# A minibinder against a Pedobacter DUF5655 protein

The target was a DUF5655 domain-containing protein from Pedobacter.

Target sequence: MNQSEKATAGFLQNKSATSIALFRQLTATLLKIGNVEYHAGKTMIAFSGRINFAYVIQMGKDFIDVVLPFKQPYEDNLCFRKIKAVLGSDDYNHHLRIYHPDDLNEEVISYLKIAYENGK

Starting binder sequence: MSAEVRRLIEGGSAEDSIAYLRNALDAGGLSEQDIADLKALFVSIKKKHGKKVPNDVFELSIRLQQLDD

Folding the sequences together gives this model.
Amino acid sequence: MNQSEKATAGFLQNKSATSIALFRQLTATLLKIGNVEYHAGKTMIAFSGRINFAYVIQMGKDFIDVVLPFKQPYEDNLCFRKIKAVLGSDDYNHHLRIYHPDDLNEEVISYLKIAYENGK
Amino acid sequence: MSAEVRRLIEGGSAEDSIAYLRNALDAGGLSEQDIADLKALFVSIKKKHGKKVPNDVFELSIRLQQLDD
């Protein structure tokens, strides 16, 4: 397959089976939403349409951490474990921690759709 | 502010600033002043890039935020 898949395979090489399964579930969810690509950087994986819109920033033993940058803080929901203003930017990084496939629920998927629309 | 960070802010390329910031984060052992310097360098990088955020710049923003955790 392509260069992005080889880099992703290398990135995943030392990750837990649980976190890899969660990453694959997230990827499948995003692919159902739209025309999405992903690529591994040095420390994280980025998902893109025309531009990057979502990031897996950590893959732990039994979780993954996902960041969605938005131009406004969506503070009236419970799915984000923290929201942090981005230095030098109008963006707010919205942090999700996913422990189980069921954590990719309707509310989380609605924010993944918003993120995808920003990046398509 | 260290002289090297000041030089990068004042006249360095975005590429050199990104490389410096990444290497500093990889090496670790950062004092509070080092972190402040790197945050100032990051702001200068953002000013040079405009609307589209390269993956490298986003990655650095996350790593800087993690220093506050």

All structures and binding outcomes here were predicted from modelled complexes, and none was measured.

## Helices 2 and 3 and the target's loops

According to the structural model, the first variant, R22Y with F42I, left binding about where it was in the starting design. Binder Arg22 had no stable contact, whereas tyrosine lay against target Lys42. Meanwhile, isoleucine gave up the packing of Phe42 on target Leu87, and binder Lys46 gained a hydrogen bond to that leucine's backbone. Gains and losses may have cancelled. The starting design remained the reference, the best design so far.

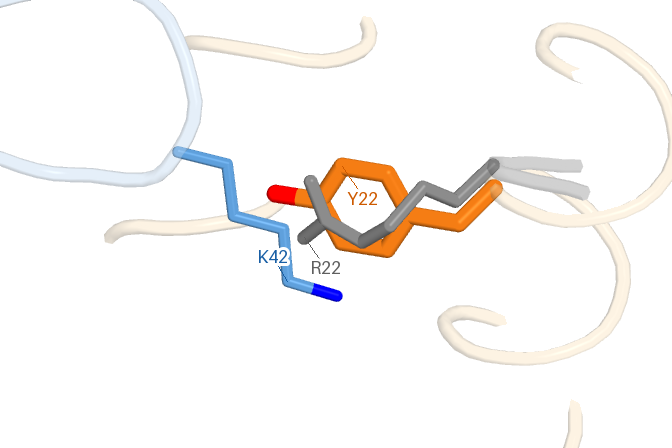
R22Y beside target Lys42, with the old side chain in gray, the new one in orange and the target in blue. Dashes in these pictures mark polar contacts in a single prediction; the text counts only contacts that most of the models share.

K46V with V53M was predicted to be favorable for binding. Binder Lys46 had only grazed the target loop of Leu87, Gly88 and Ser89, while valine settled against Gly88. Met53 brushed target Val86, where Val53 had made no lasting contact. A compact nonpolar group plausibly suits the exposed backbone of a glycine, although this variant did not separate the two mutations. Both were carried into the new reference.

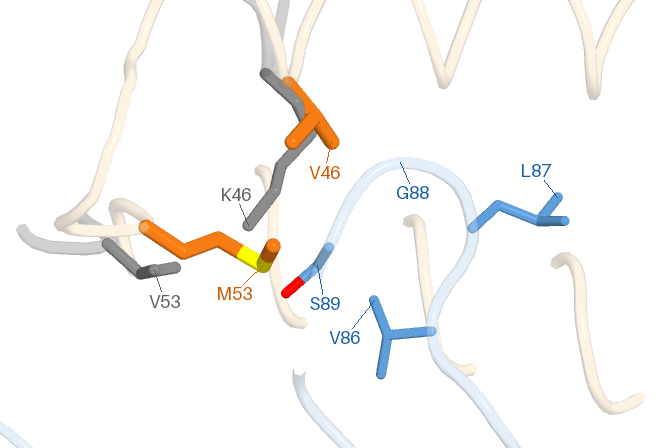
K46V and V53M with target Val86, Leu87, Gly88 and Ser89.

With K39R, the binder was expected to track the reference closely. Lysine and arginine both rested on target Leu87, probably through the aliphatic stem that they share. Small packing changes elsewhere ran in both directions, and Lys39 stayed.

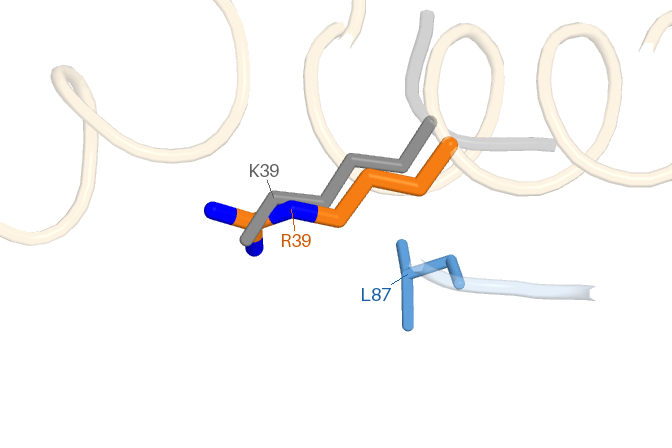
K39R next to target Leu87.

In the model, V46I made no appreciable difference to binding. Isoleucine sat against target Gly88 just as valine had. Both are nonpolar and beta-branched, and the extra carbon apparently found nothing useful to do, so valine was retained.

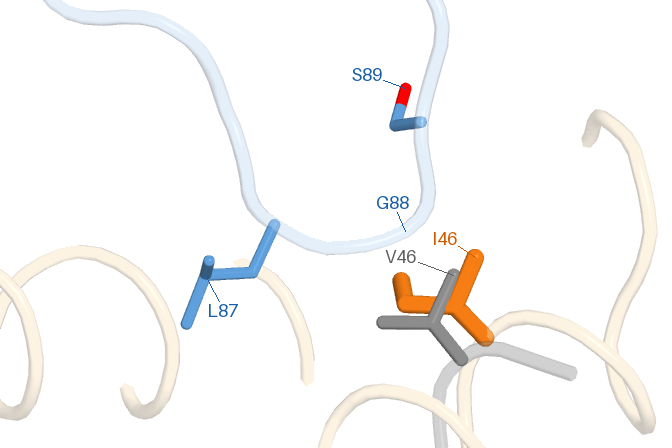
V46I with target Leu87, Gly88 and Ser89.

I45V was computed to be neutral for binding. Although it neighbors position 46 on helix 3, this position engaged the target with neither side chain, and the mutation was not kept.

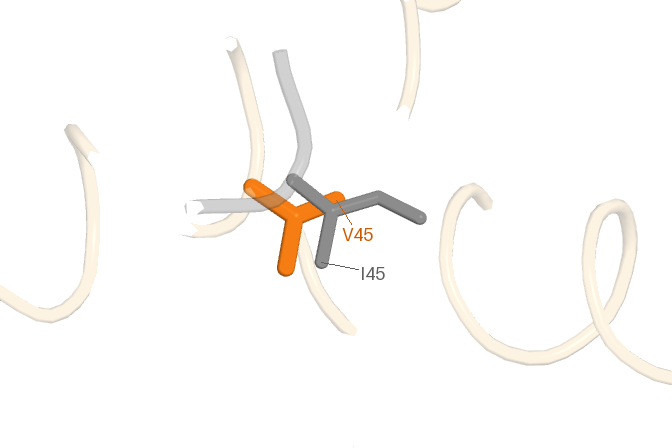
I45V, with no target residue near enough to draw.

## Helix 4 and the edges of the interface

A binder carrying I62Y and D69N was predicted to fall far short of the reference. On helix 4, Tyr62 still lay against target Met44 and Ile57, but binder Gln65 lost its hydrogen bond to the backbone of target Ala85. At the binder's C terminus, asparagine gave up the salt bridge from Asp69 to target Lys82. Crowding by the ring, loss of the charge pair, or both could have been responsible. Neither mutation went forward.

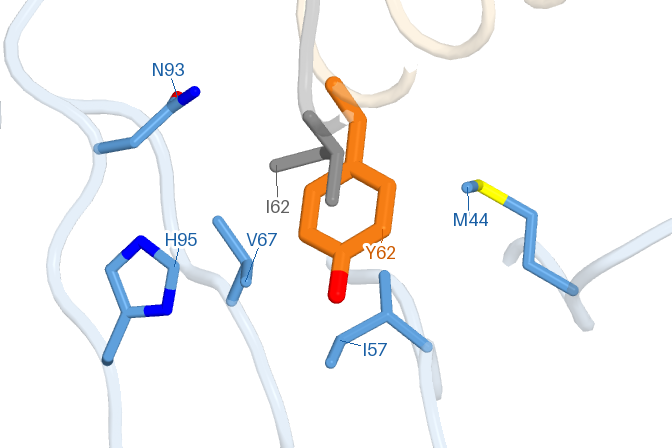
I62Y among target Met44, Ile57, Val67, Asn93 and His95.

Modelled on its own, R22Y left binding essentially unaffected. In this reference, binder Arg22 on helix 2 sat near the similarly charged target Lys42, and tyrosine replaced that pairing with a packing contact. The exchange looked attractive chemically, but two flexible charged side chains may avoid each other at little cost. Arg22 remained.

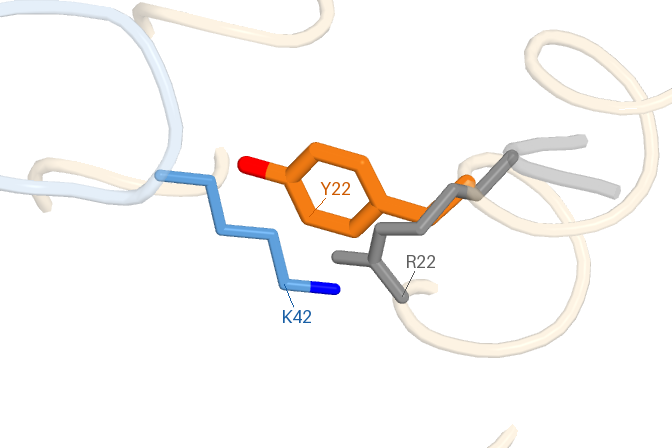
R22Y alongside target Lys42.

L8F was neutral for predicted binding. Neither residue at this helix 1 position had a sustained contact with the target. Binder Phe58 slipped off target Asn93, and binder Ile62 off target Ile57, without evident cost, and the reference stood.

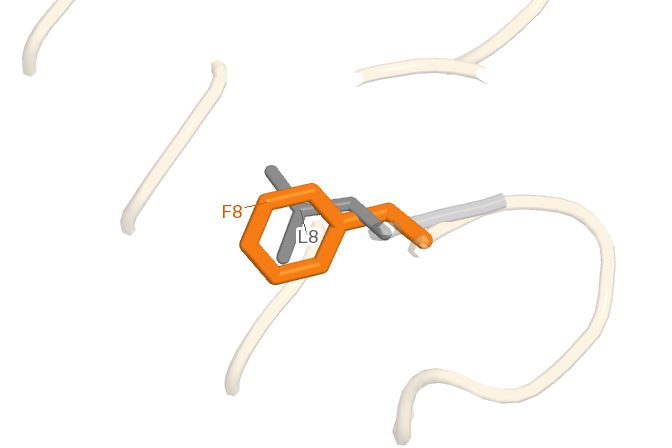
L8F, with no target residue within drawing distance.

With Q65Y included, the binder was expected to underperform the reference. Gln65 on helix 4 had rested against target Lys84 and hydrogen-bonded to the backbone of Ala85 in the same strand. Tyrosine lost that bond and only skimmed Lys84, while binder Phe42 came away from target Leu87. A slender amide can likely meet the strand backbone in a way that a rigid ring cannot, and Gln65 was kept.

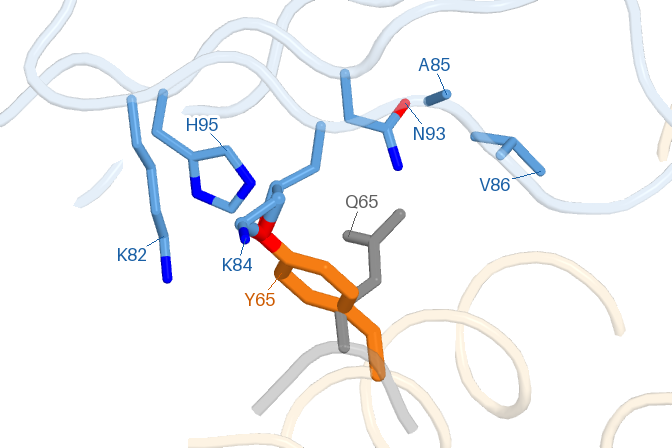
Q65Y with target Lys82, Lys84, Ala85, Val86, Asn93 and His95.

According to the model, Q33E with V46K decreased binding. Binder position 33 stayed clear of the target before and after, which made the return to lysine at 46 the likelier cause, though not an isolated one. Lysine still touched target Gly88, so the contacts alone did not explain the drop. The pair was set aside.

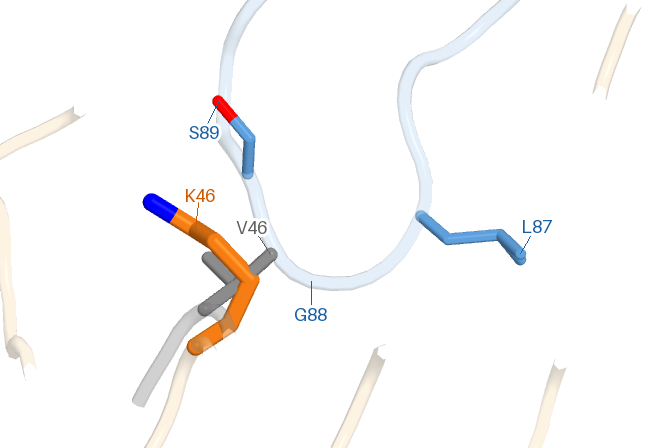
V46K facing target Leu87, Gly88 and Ser89.

## Around the target's strands and adjoining loops

L60Y came out as favorable for predicted binding. Neither leucine nor tyrosine at this helix 4 position held a contact with the target, but new packing appeared elsewhere: binder Asp26 on target Lys42, binder Phe42 on target Val86, and binder Asn55 on target Ile51. Binder Phe58 lost touch with target Asn93. The benefit was presumably indirect, perhaps through the way the helices sat together. This variant became the reference.

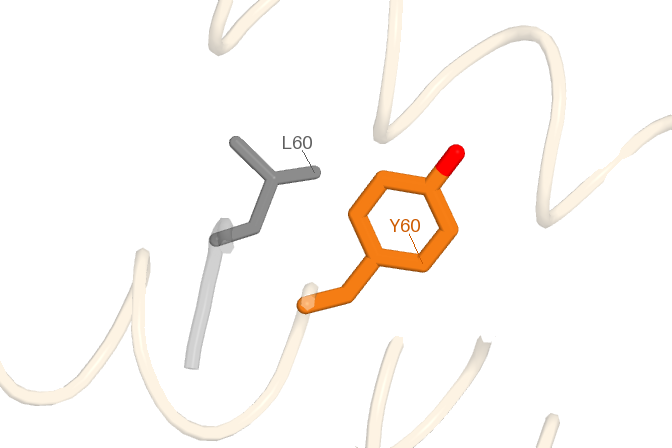
L60Y, with no target residue close enough to show.

The F58Y variant was predicted to keep pace with the reference. Either ring on helix 4 lay against target Tyr55, Pro69 and Asp91, and the added hydroxyl picked up no new interaction. The mutation was not adopted.

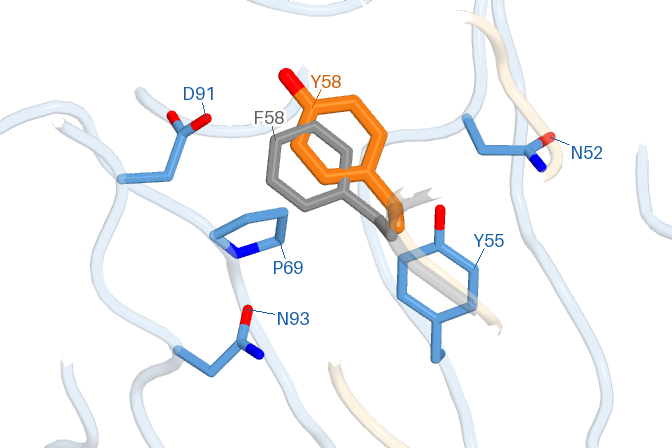
F58Y among target Asn52, Tyr55, Pro69, Asp91 and Asn93.

In the modelled complex, V46A weakened binding. Valine now spanned target Gly88 and Ser89, whereas alanine reached only Gly88. Binder Lys39 and Phe42 also lost their hold on target Leu87, and new contacts along helix 4 did not compensate. A methyl group seemed too small to seat helix 3 against this loop, and Val46 stayed.

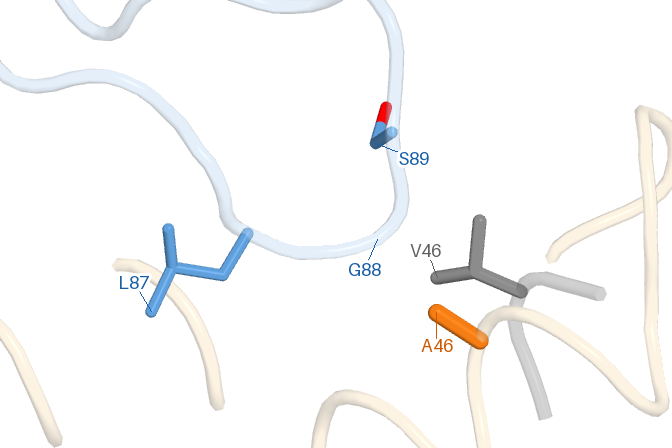
V46A beside target Leu87, Gly88 and Ser89.

N55V with I62L was computed to be unfavorable for binding. Binder Asn55 had packed against target Ile51 and Asn52 and hydrogen-bonded to the Asn52 backbone, which a valine side chain cannot do. The binder shifted on the target, placing Val55 against target Met44, Ala46 and Tyr55. Binder Ile62 had touched target Met44, Tyr55, Ile57 and Val67, but leucine kept only Ile57. With both mutations present and the pose altered, neither could be singled out, and both were dropped.

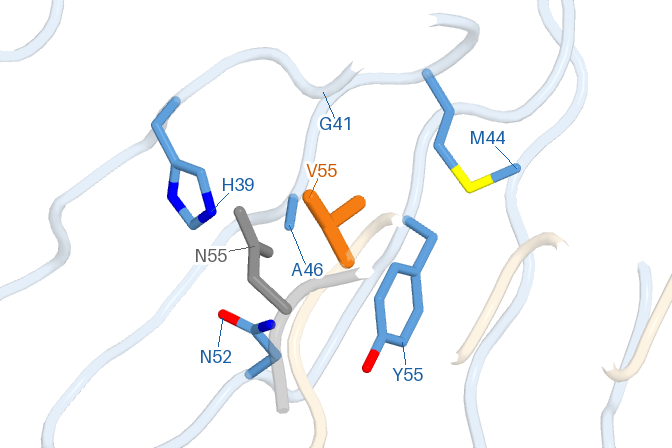
N55V, with the old binder laid onto the new pose, near target His39, Gly41, Met44, Ala46, Asn52 and Tyr55.

With F58Q in place, the binder was predicted to outbind the reference by a wide margin. Glutamine preserved the packing on target Tyr55 and Pro69, and added hydrogen bonds to Tyr55 and to the backbone of target Asn52. Binder Pro54 also came against target Ile51, while binder Ile62 left target Ile57. The site apparently rewarded a polar group in the right place, which the flexible amide supplied and the more distant hydroxyl of tyrosine had not. F58Q joined the reference.

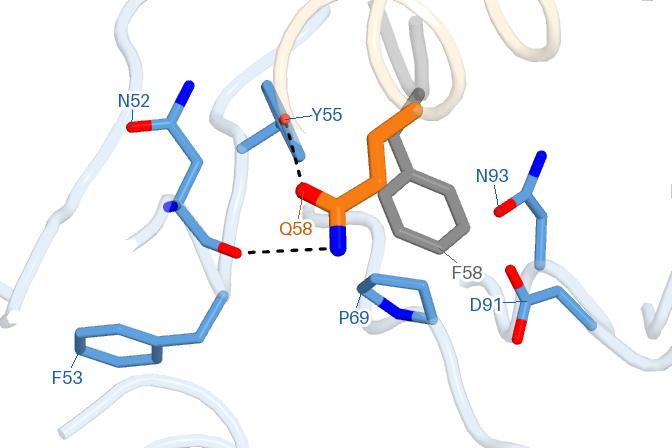
F58Q with target Asn52, Phe53, Tyr55, Pro69, Asp91 and Asn93.

## Helix 3 and the patch around target Met44

According to the model, K39H with I62V sharply decreased binding. Histidine lost the contact that binder Lys39 had made with target Leu87. Val62 still touched target Met44, Tyr55 and Val67, though with one carbon fewer it may have filled the space less well. Either mutation could have driven the loss, and neither was kept.

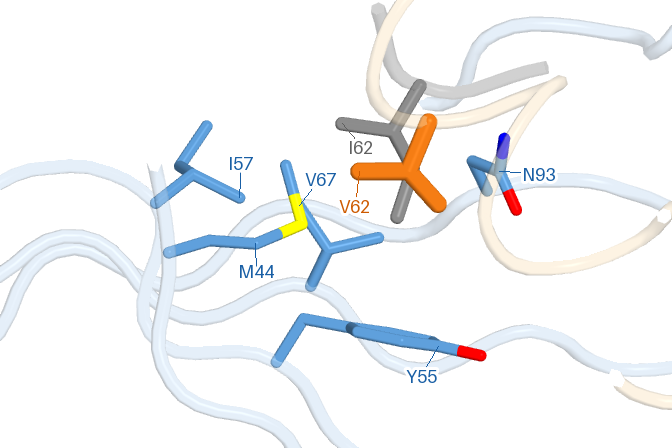
I62V among target Met44, Tyr55, Ile57, Val67 and Asn93.

I62M alone was strongly unfavorable for predicted binding. Methionine met the same target residues, Met44, Tyr55 and Val67, but binder Arg63 came off Met44 and binder Asp69 lost its salt bridge to target Lys84. Hydrophobicity was evidently not enough. The patch probably favored the particular size and branching of isoleucine, a reading consistent with the paired variants containing tyrosine, leucine and valine. Ile62 was retained.

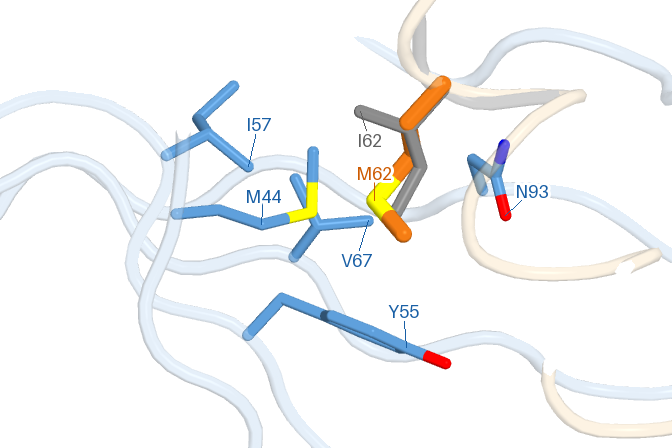
I62M with target Met44, Tyr55, Ile57, Val67 and Asn93.

A binder with S44N was expected to perform much like the reference. Neither serine nor asparagine at this helix 3 position formed a persistent contact with the target, and the reference was unchanged.

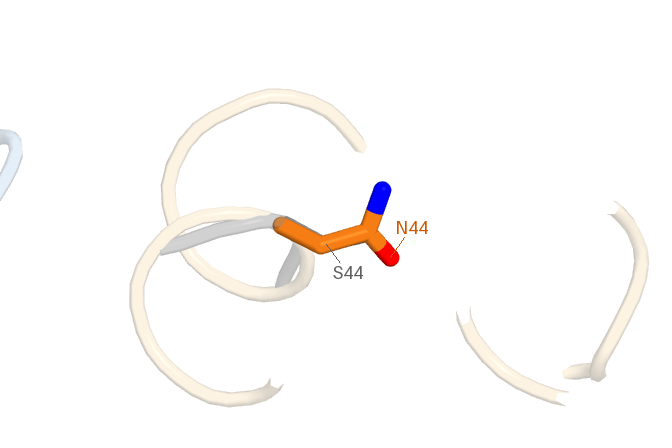
S44N, with no target residue near enough to appear.

## The interface as a whole

The best design overall carried K46V, V53M, F58Q and L60Y. It was predicted to bind far better than the starting design, and its interface was modelled with confidence.

Final binder sequence: MSAEVRRLIEGGSAEDSIAYLRNALDAGGLSEQDIADLKALFVSIVKKHGKKMPNDVQEYSIRLQQLDD

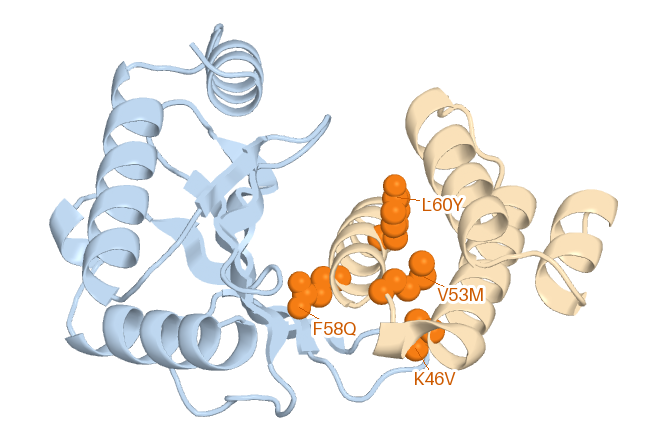
The whole final complex, with the target in pale blue, the binder in pale orange and the side chains that differ from the start as orange spheres.

The predictions favored a helix 4 that combined a closely fitted hydrophobic residue with amides able to reach the target's backbone. Binder position 62 preferred isoleucine against target Met44, Tyr55 and Val67. Position 58 did much better with glutamine, bonding to target Asn52 and Tyr55, than with either aromatic ring, and position 65 preferred glutamine, bonding to target Ala85 and Asn93, over tyrosine. Binder Asn55, at target Asn52, and binder Asp69, paired with target Lys82 and Lys84, also looked worth preserving, although each was changed only together with position 62.

On helix 3, the models favored valine or isoleucine at position 46, with binder Lys39, Phe42 and Val43 covering target Val86 and Leu87. Away from direct contact, tyrosine at binder position 60 helped, while the substitutions tried at 8, 44 and 45 made little difference. The predictions argued against methionine at 62, tyrosine at 65, and alanine or probably lysine at 46, and every variant that gave up the binder's Ile62 fared worse.